Nanobody design against the ribonuclease VapC from Chloroflexota

Target sequence: MTALVDTGFLYATLDKGDKNHQRATSVLAALTDDLLLPTIVLVELTYLLQARLGHAAMRLFIQRLENNPLQFQSITKFDVPRIYEFLDQYADMSLDFVDAAIVTLAERLGIQRILTVDKDFRIIRPRHCEYFEILP

Starting nanobody, numbered sequentially along the chain: QVQLQESGGGLVQAGGSLRLSCAASGSTNRINEMGWYRQAPGKQRELVAVIFSTGTKYADSVKGRFTISRDNAKNTVYLQMDSLRPEDTAVYYCNAILGLSLSDGYWGQGTQVTVSS

Co-folded model of the target and the binder:
């Protein structure tokens, strides 16, 4: 099985003081899925790491990323029309661009499982499955 | 929870060999790296060797004499120590890092290696 990870989930696993640290860490420890990192998440995540934990923590994260088997996945220009459709359809929730990109990637790659602490993903209905499987 | 159990330490004459083992148990499916550190009395803990999925790294002081290896089926790492010197005398600690953790990870209790001249 393959799971996509979002910014909030990864941040929670990295910051011991995060309110979701225990829940996120427990999911990660138990999960056997291959993990897929949308590369647009890195911009948000590195900003948060630097802002909240300092530049050294951000550098350590990047250093450890090199040897981690986590796979990267990028959006392409072909994803743009579908990203727009999600943004338009879920405008009343103020769906974030990164979230719209994540769900577009999940749809294109046939991925049902998303690792996130944002319950708004439970509302989103993609075309490839009835609903996303959200962990935690 | 990951538990690490070292074994294989002991007393050996200079020039001799020892093989250390570190067995990992518990939630081991996300261990990204494992390694060996050592601490001599009155000194800071220092890296000896680390093994990743992508390769290995060694401290300069042990290159060519020590070899780290891993048995993924047993979740066990080994440190083969050859051509031992009195300067290698230390407590050797096993370490494991889960995923991309920013912490120092999990540590074993340590195993004493004593190299007599």

Every structure and outcome here is a computer prediction of the interface, with no laboratory measurement behind it.

Step 1. N29T, in CDR1, left predicted affinity about the same. The asparagine had hydrogen-bonded to the backbone of target A29 and L31, whereas threonine rested against target T32. Those bonds therefore seemed dispensable, or the new packing offset their loss. The starting design remained the template.

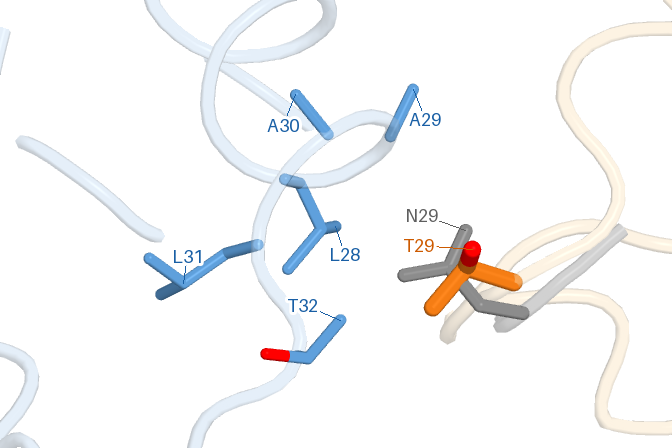
N29T near target A29, L31 and T32, with the old side chain in gray, the new one in orange and target residues in blue. These views use one predicted model apiece and draw its polar contacts as dashes; the text goes by what most predictions agree on, which may be fewer bonds.

Step 2. G99W, in CDR3, raised predicted affinity. Glycine had offered only a backbone hydrogen bond to target N68. Tryptophan packed against target L10, L28, L35 and L70 and hydrogen-bonded to T13. Its large ring probably covered a hydrophobic patch that glycine had left unused, while its ring NH could serve a polar neighbor. This design became the template.

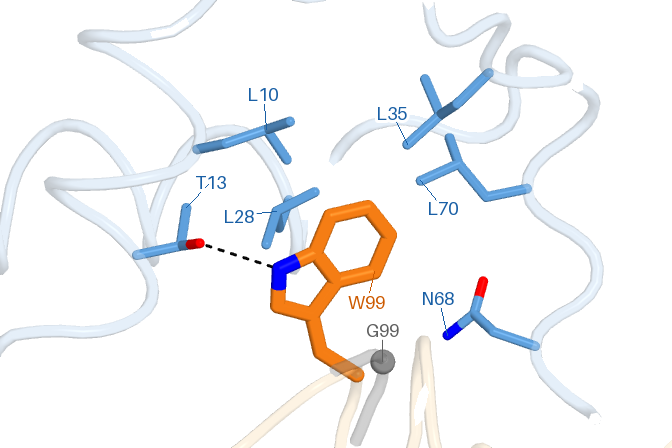
G99W among target L10, T13, L28, L35, N68 and L70.

Step 3. With L102S, in CDR3, predicted affinity was far lower. Leucine had lain against L14, L60 and F61 on the target's helices, and serine replaced that packing with a hydrogen bond to the L14 backbone. Binder L100 picked up target L10 and L28, but binder R30 lost part of its hold on the target. A small polar group appeared to be a poor substitute for buried hydrocarbon, and the mutation was dropped.

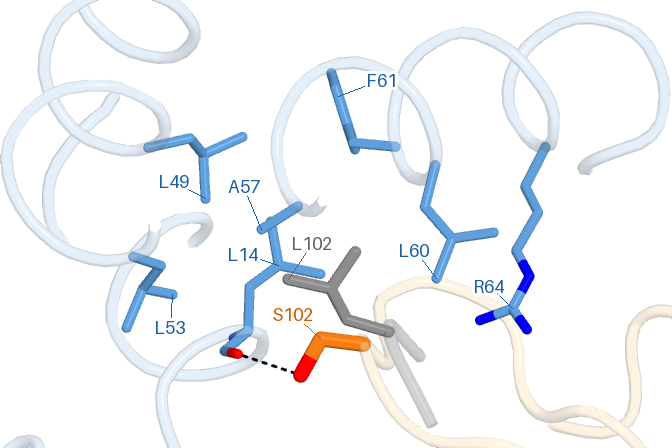
L102S beside target L14, L60, F61 and R64.

Step 4. S101G, also in CDR3, made no appreciable difference to predicted affinity. The hydrogen bond to target R64 came from the backbone, so glycine kept it, and binder N32 gained a bond to target N68. The serine side chain seemed to contribute little. The template was unchanged.

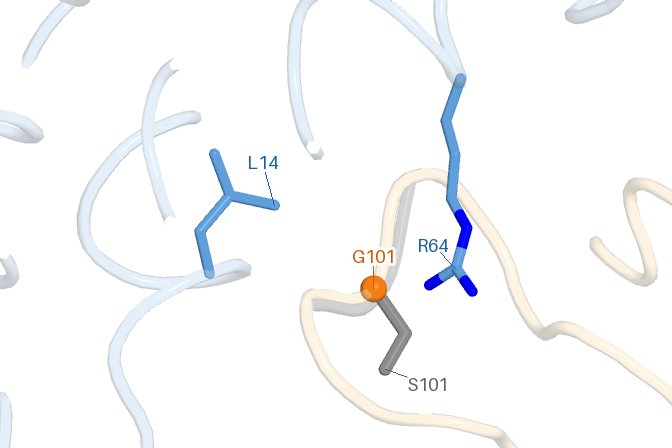
S101G with target L14 and R64.

Step 5. Predicted affinity held steady with S103T. This CDR3 residue also bonded to target R64 through its backbone, and threonine did the same without finding a new partner for its extra methyl group. Serine stayed in the template.

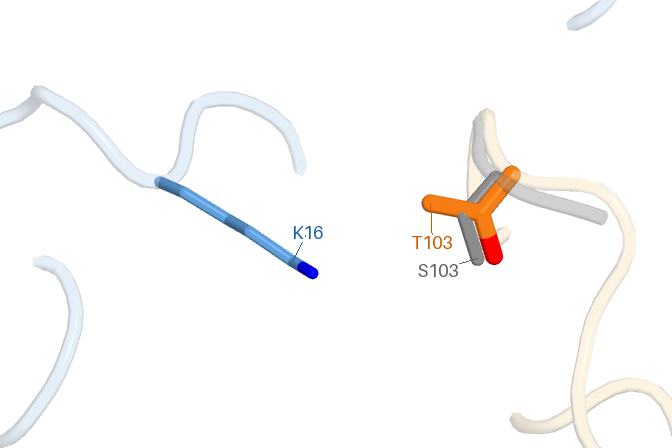
S103T near target K16.

Step 6. W99R sent predicted affinity far lower. The model could no longer place the nanobody with confidence, so the arginine's contacts were unknown. Tryptophan had occupied a patch lined with target leucines, and a flexible, charged side chain would plausibly be costly to bury there. W99 was retained.

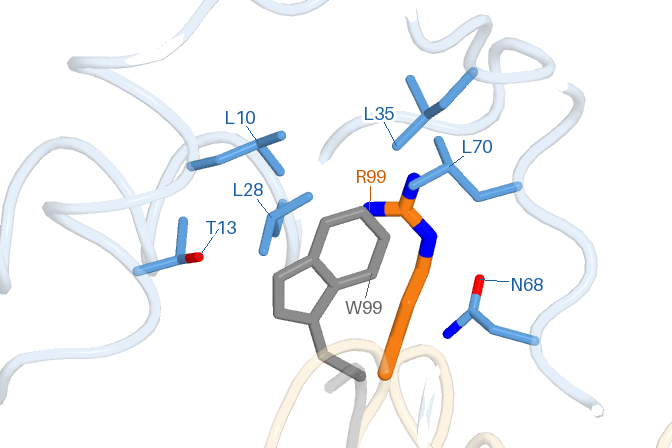
W99R laid onto the template's pose, with target L10, T13, L28, L35 and L70.

Step 7. T54Y, in CDR2, was neutral for predicted affinity. Threonine's hydrogen bond to target N67 gave way to tyrosine packing against N67 and P69, and binder N32 gained a bond to target N68. This target loop seemed to accept either kind of contact about equally. The mutation was not kept.

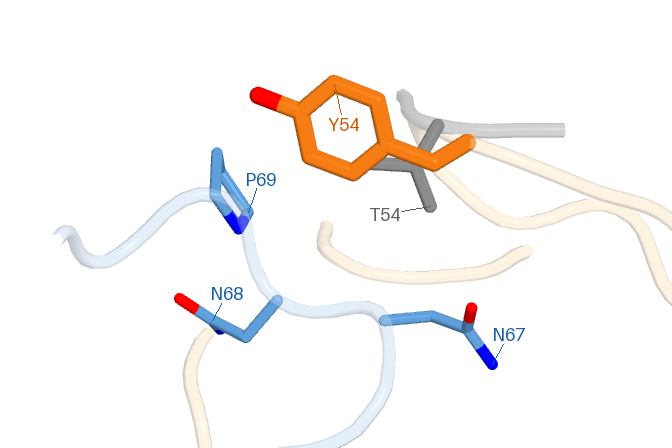
T54Y beside target N67, N68 and P69.

Step 8. L102G gave a much lower predicted affinity. Glycine only grazed target L14, L60 and R64, and the packing on F61 was gone. Binder W99 also lost target L10 and T13 while gaining P69, and binder R30 lost its bond to the target L28 backbone. Together with the serine result, this suggested that the leucine both filled a hydrophobic site and kept the neighboring contacts in place. L102 stayed.

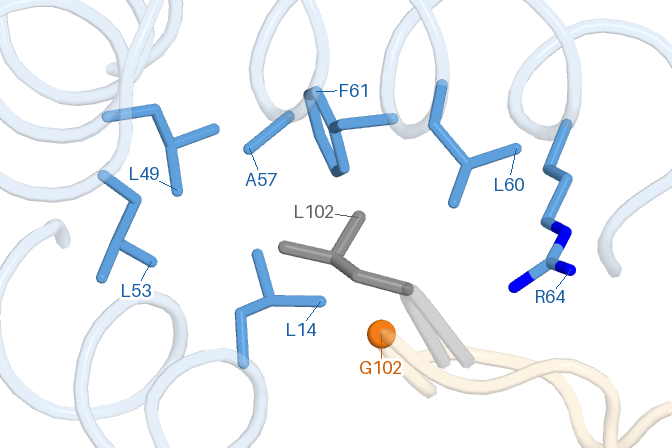
L102G facing target L14, L60, F61 and R64.

Step 9. Predicted affinity was higher with N29Y/F52W/S103D. In CDR1, tyrosine traded the asparagine's bonds to the target backbone for packing on helical L28 and A29. In CDR2, tryptophan lay against target N67, as phenylalanine had. In CDR3, aspartate kept the backbone bond to target R64 and added a salt bridge to K16, which uncharged serine and threonine could not form. Binder N32 also gained a bond to the target R64 backbone. The new packing and the charge pair were both plausible contributors, but no mutation was tested alone. All three entered the template.

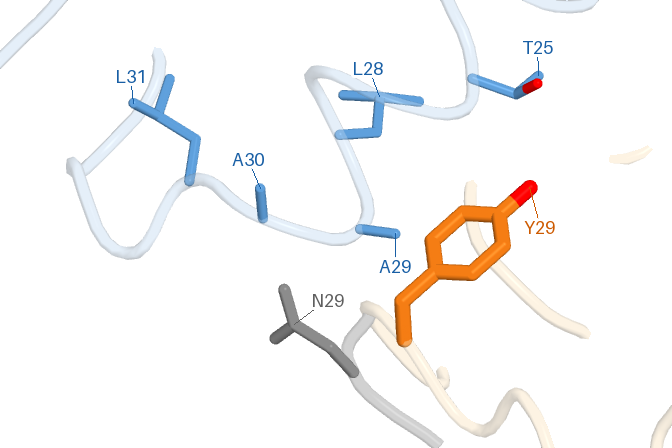
N29Y near target T25, L28, A29 and L31.

Step 10. Y29N/R30H/L100N lowered predicted affinity. Asparagine at binder position 29 exchanged the ring's packing for a bond to the target A29 backbone. In the same loop, histidine contacted target L28 and A29 but lost the arginine's packing on L35 and its bonds to the L31 and D33 backbone. In CDR3, L100 had lain against target F61, R64, L65 and N68, whereas asparagine met only L28. Binder W99 and N32 also lost hydrogen bonds of the template, though both formed other contacts. Reduced hydrophobic packing and shorter reach could each have mattered, and the loss could not be assigned to one mutation. None was kept.

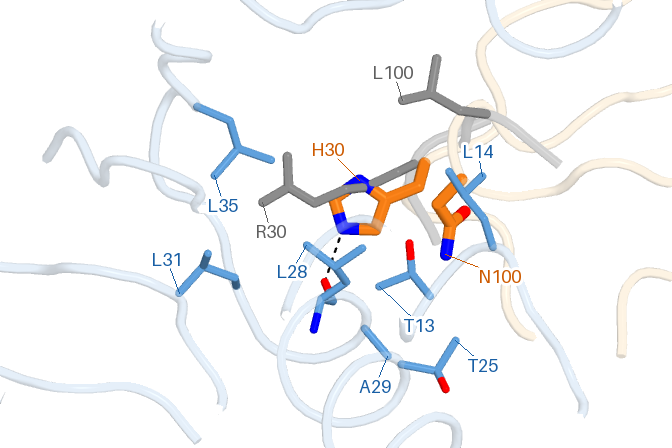
R30H and L100N near target L14, L28, A29, L31 and L35.

Step 11. S101Y brought a higher predicted affinity. Tyrosine preserved the backbone bond to target R64 and added packing against helical T13 and T25. This fitted the neutral glycine result: serine had apparently left nearby surface unused, and an aromatic ring was large enough to reach it. The design became the new template.

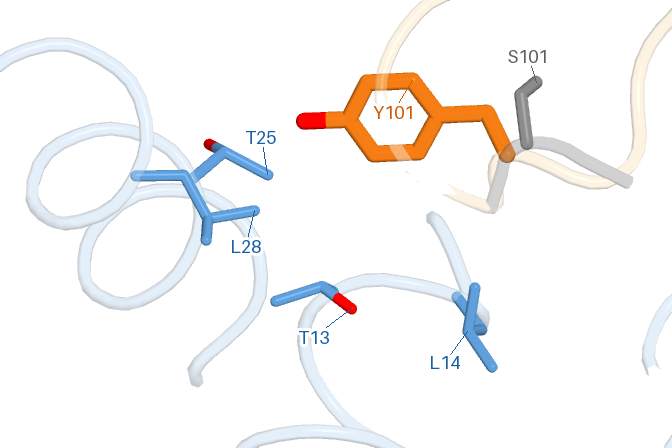
S101Y with target T13, L14, T25 and L28.

Step 12. Predicted affinity fell steeply with W99L. Leucine touched only target P69, giving up the tryptophan's packing on L10, L28, L35 and L70 and its bonds to T13 and N68. Other contacts shifted too, with binder Y29 moving from target L28 to T25 and binder N32 losing R64 and N68. Hydrophobicity alone was apparently insufficient, and the site seemed to need the breadth of the indole ring, perhaps with its hydrogen bond. The template kept W99.

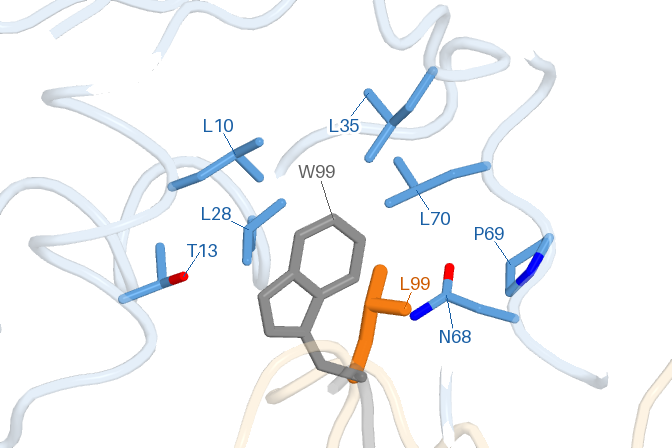
W99L among target L10, T13, L28, L35, P69 and L70.

Step 13. L102G, now on the template carrying Y101, again made predicted affinity far lower. In place of leucine's packing on target L14, L60 and F61, glycine merely brushed L60 and R64. Binder Y101 also came away from target T13 and T25, suggesting that its packing relied on the leucine next to it. The mutation was discarded.

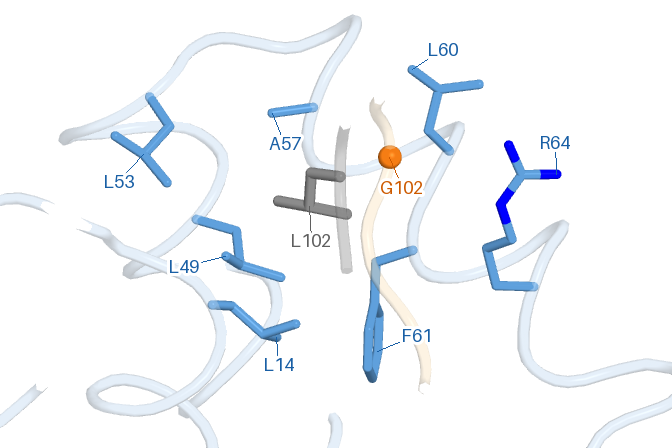
L102G near target L14, L60, F61 and R64.

Step 14. R30Y resulted in lower predicted affinity. Tyrosine packed on target L28, L31 and L35 and kept a bond to the D33 backbone, but lost those to the backbone of L28 and L31. Arginine probably suited this site because its long stem could lie against the leucines while its tip donated hydrogen bonds to several backbone carbonyls, which a single hydroxyl could not match. R30 was retained.

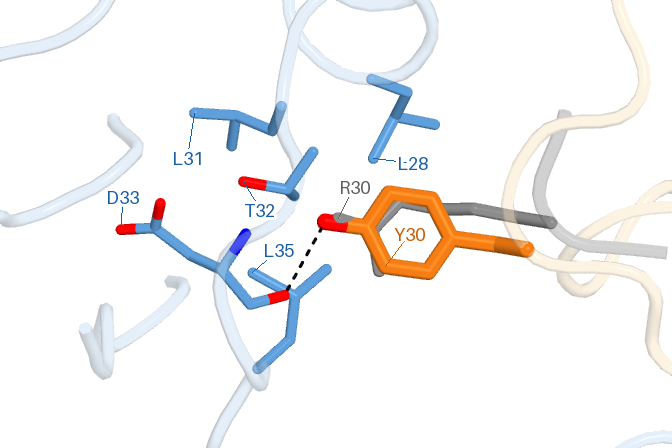
R30Y beside target L28, L31, D33 and L35.

Step 15. With I97L, in CDR3, predicted affinity was lower. Both residues packed against target R64, so the contacts did not explain the loss. Isoleucine's branching close to the backbone may have supported the loop's shape better. The template was left as it was.

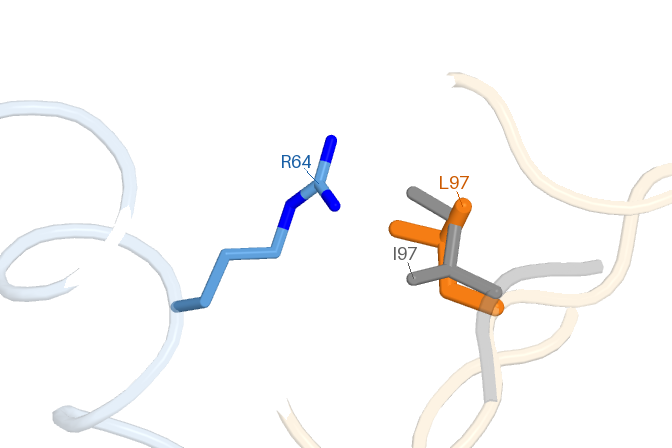
I97L next to target R64.

The best design was the template from step 11, carrying N29Y/F52W/G99W/S101Y/S103D. Its predicted affinity was far higher than that of the starting nanobody, and its interface was modelled with confidence.

Final sequence: QVQLQESGGGLVQAGGSLRLSCAASGSTYRINEMGWYRQAPGKQRELVAVIWSTGTKYADSVKGRFTISRDNAKNTVYLQMDSLRPEDTAVYYCNAILWLYLDDGYWGQGTQVTVSS

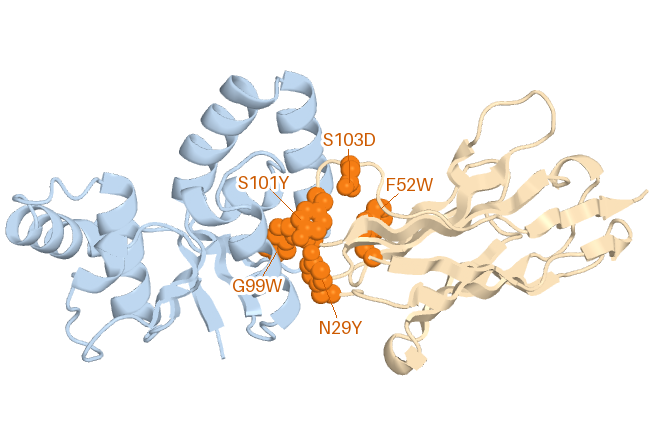
The final complex, with the target in pale blue, the binder in pale orange and side chains that differ from the start as orange spheres.

Against this target, the predictions favored a CDR3 that filled the hydrophobic patches with well-fitting side chains. Binder W99 carried the patch formed by target L10, L28, L35 and L70, and binder L102 carried the one formed by L14, L60 and F61. Around them, the predictions favored an aromatic ring at binder position 101 to reach target T13 and T25, isoleucine at 97 against target R64, and arginine at 30 to bond with the target backbone at L28, L31 and D33. The backbone bonds from binder 101 and 103 to target R64 survived every substitution at those positions.

Binder Y29, W52 and D103, the last paired with target K16, were supported only as a set, and L100 was only ever replaced alongside other residues. Binder position 54 tolerated both threonine and tyrosine. The changes to avoid, on these predictions, were arginine or leucine at binder position 99 and serine or glycine at 102, followed by the less severe R30Y, I97L and combined Y29N/R30H/L100N.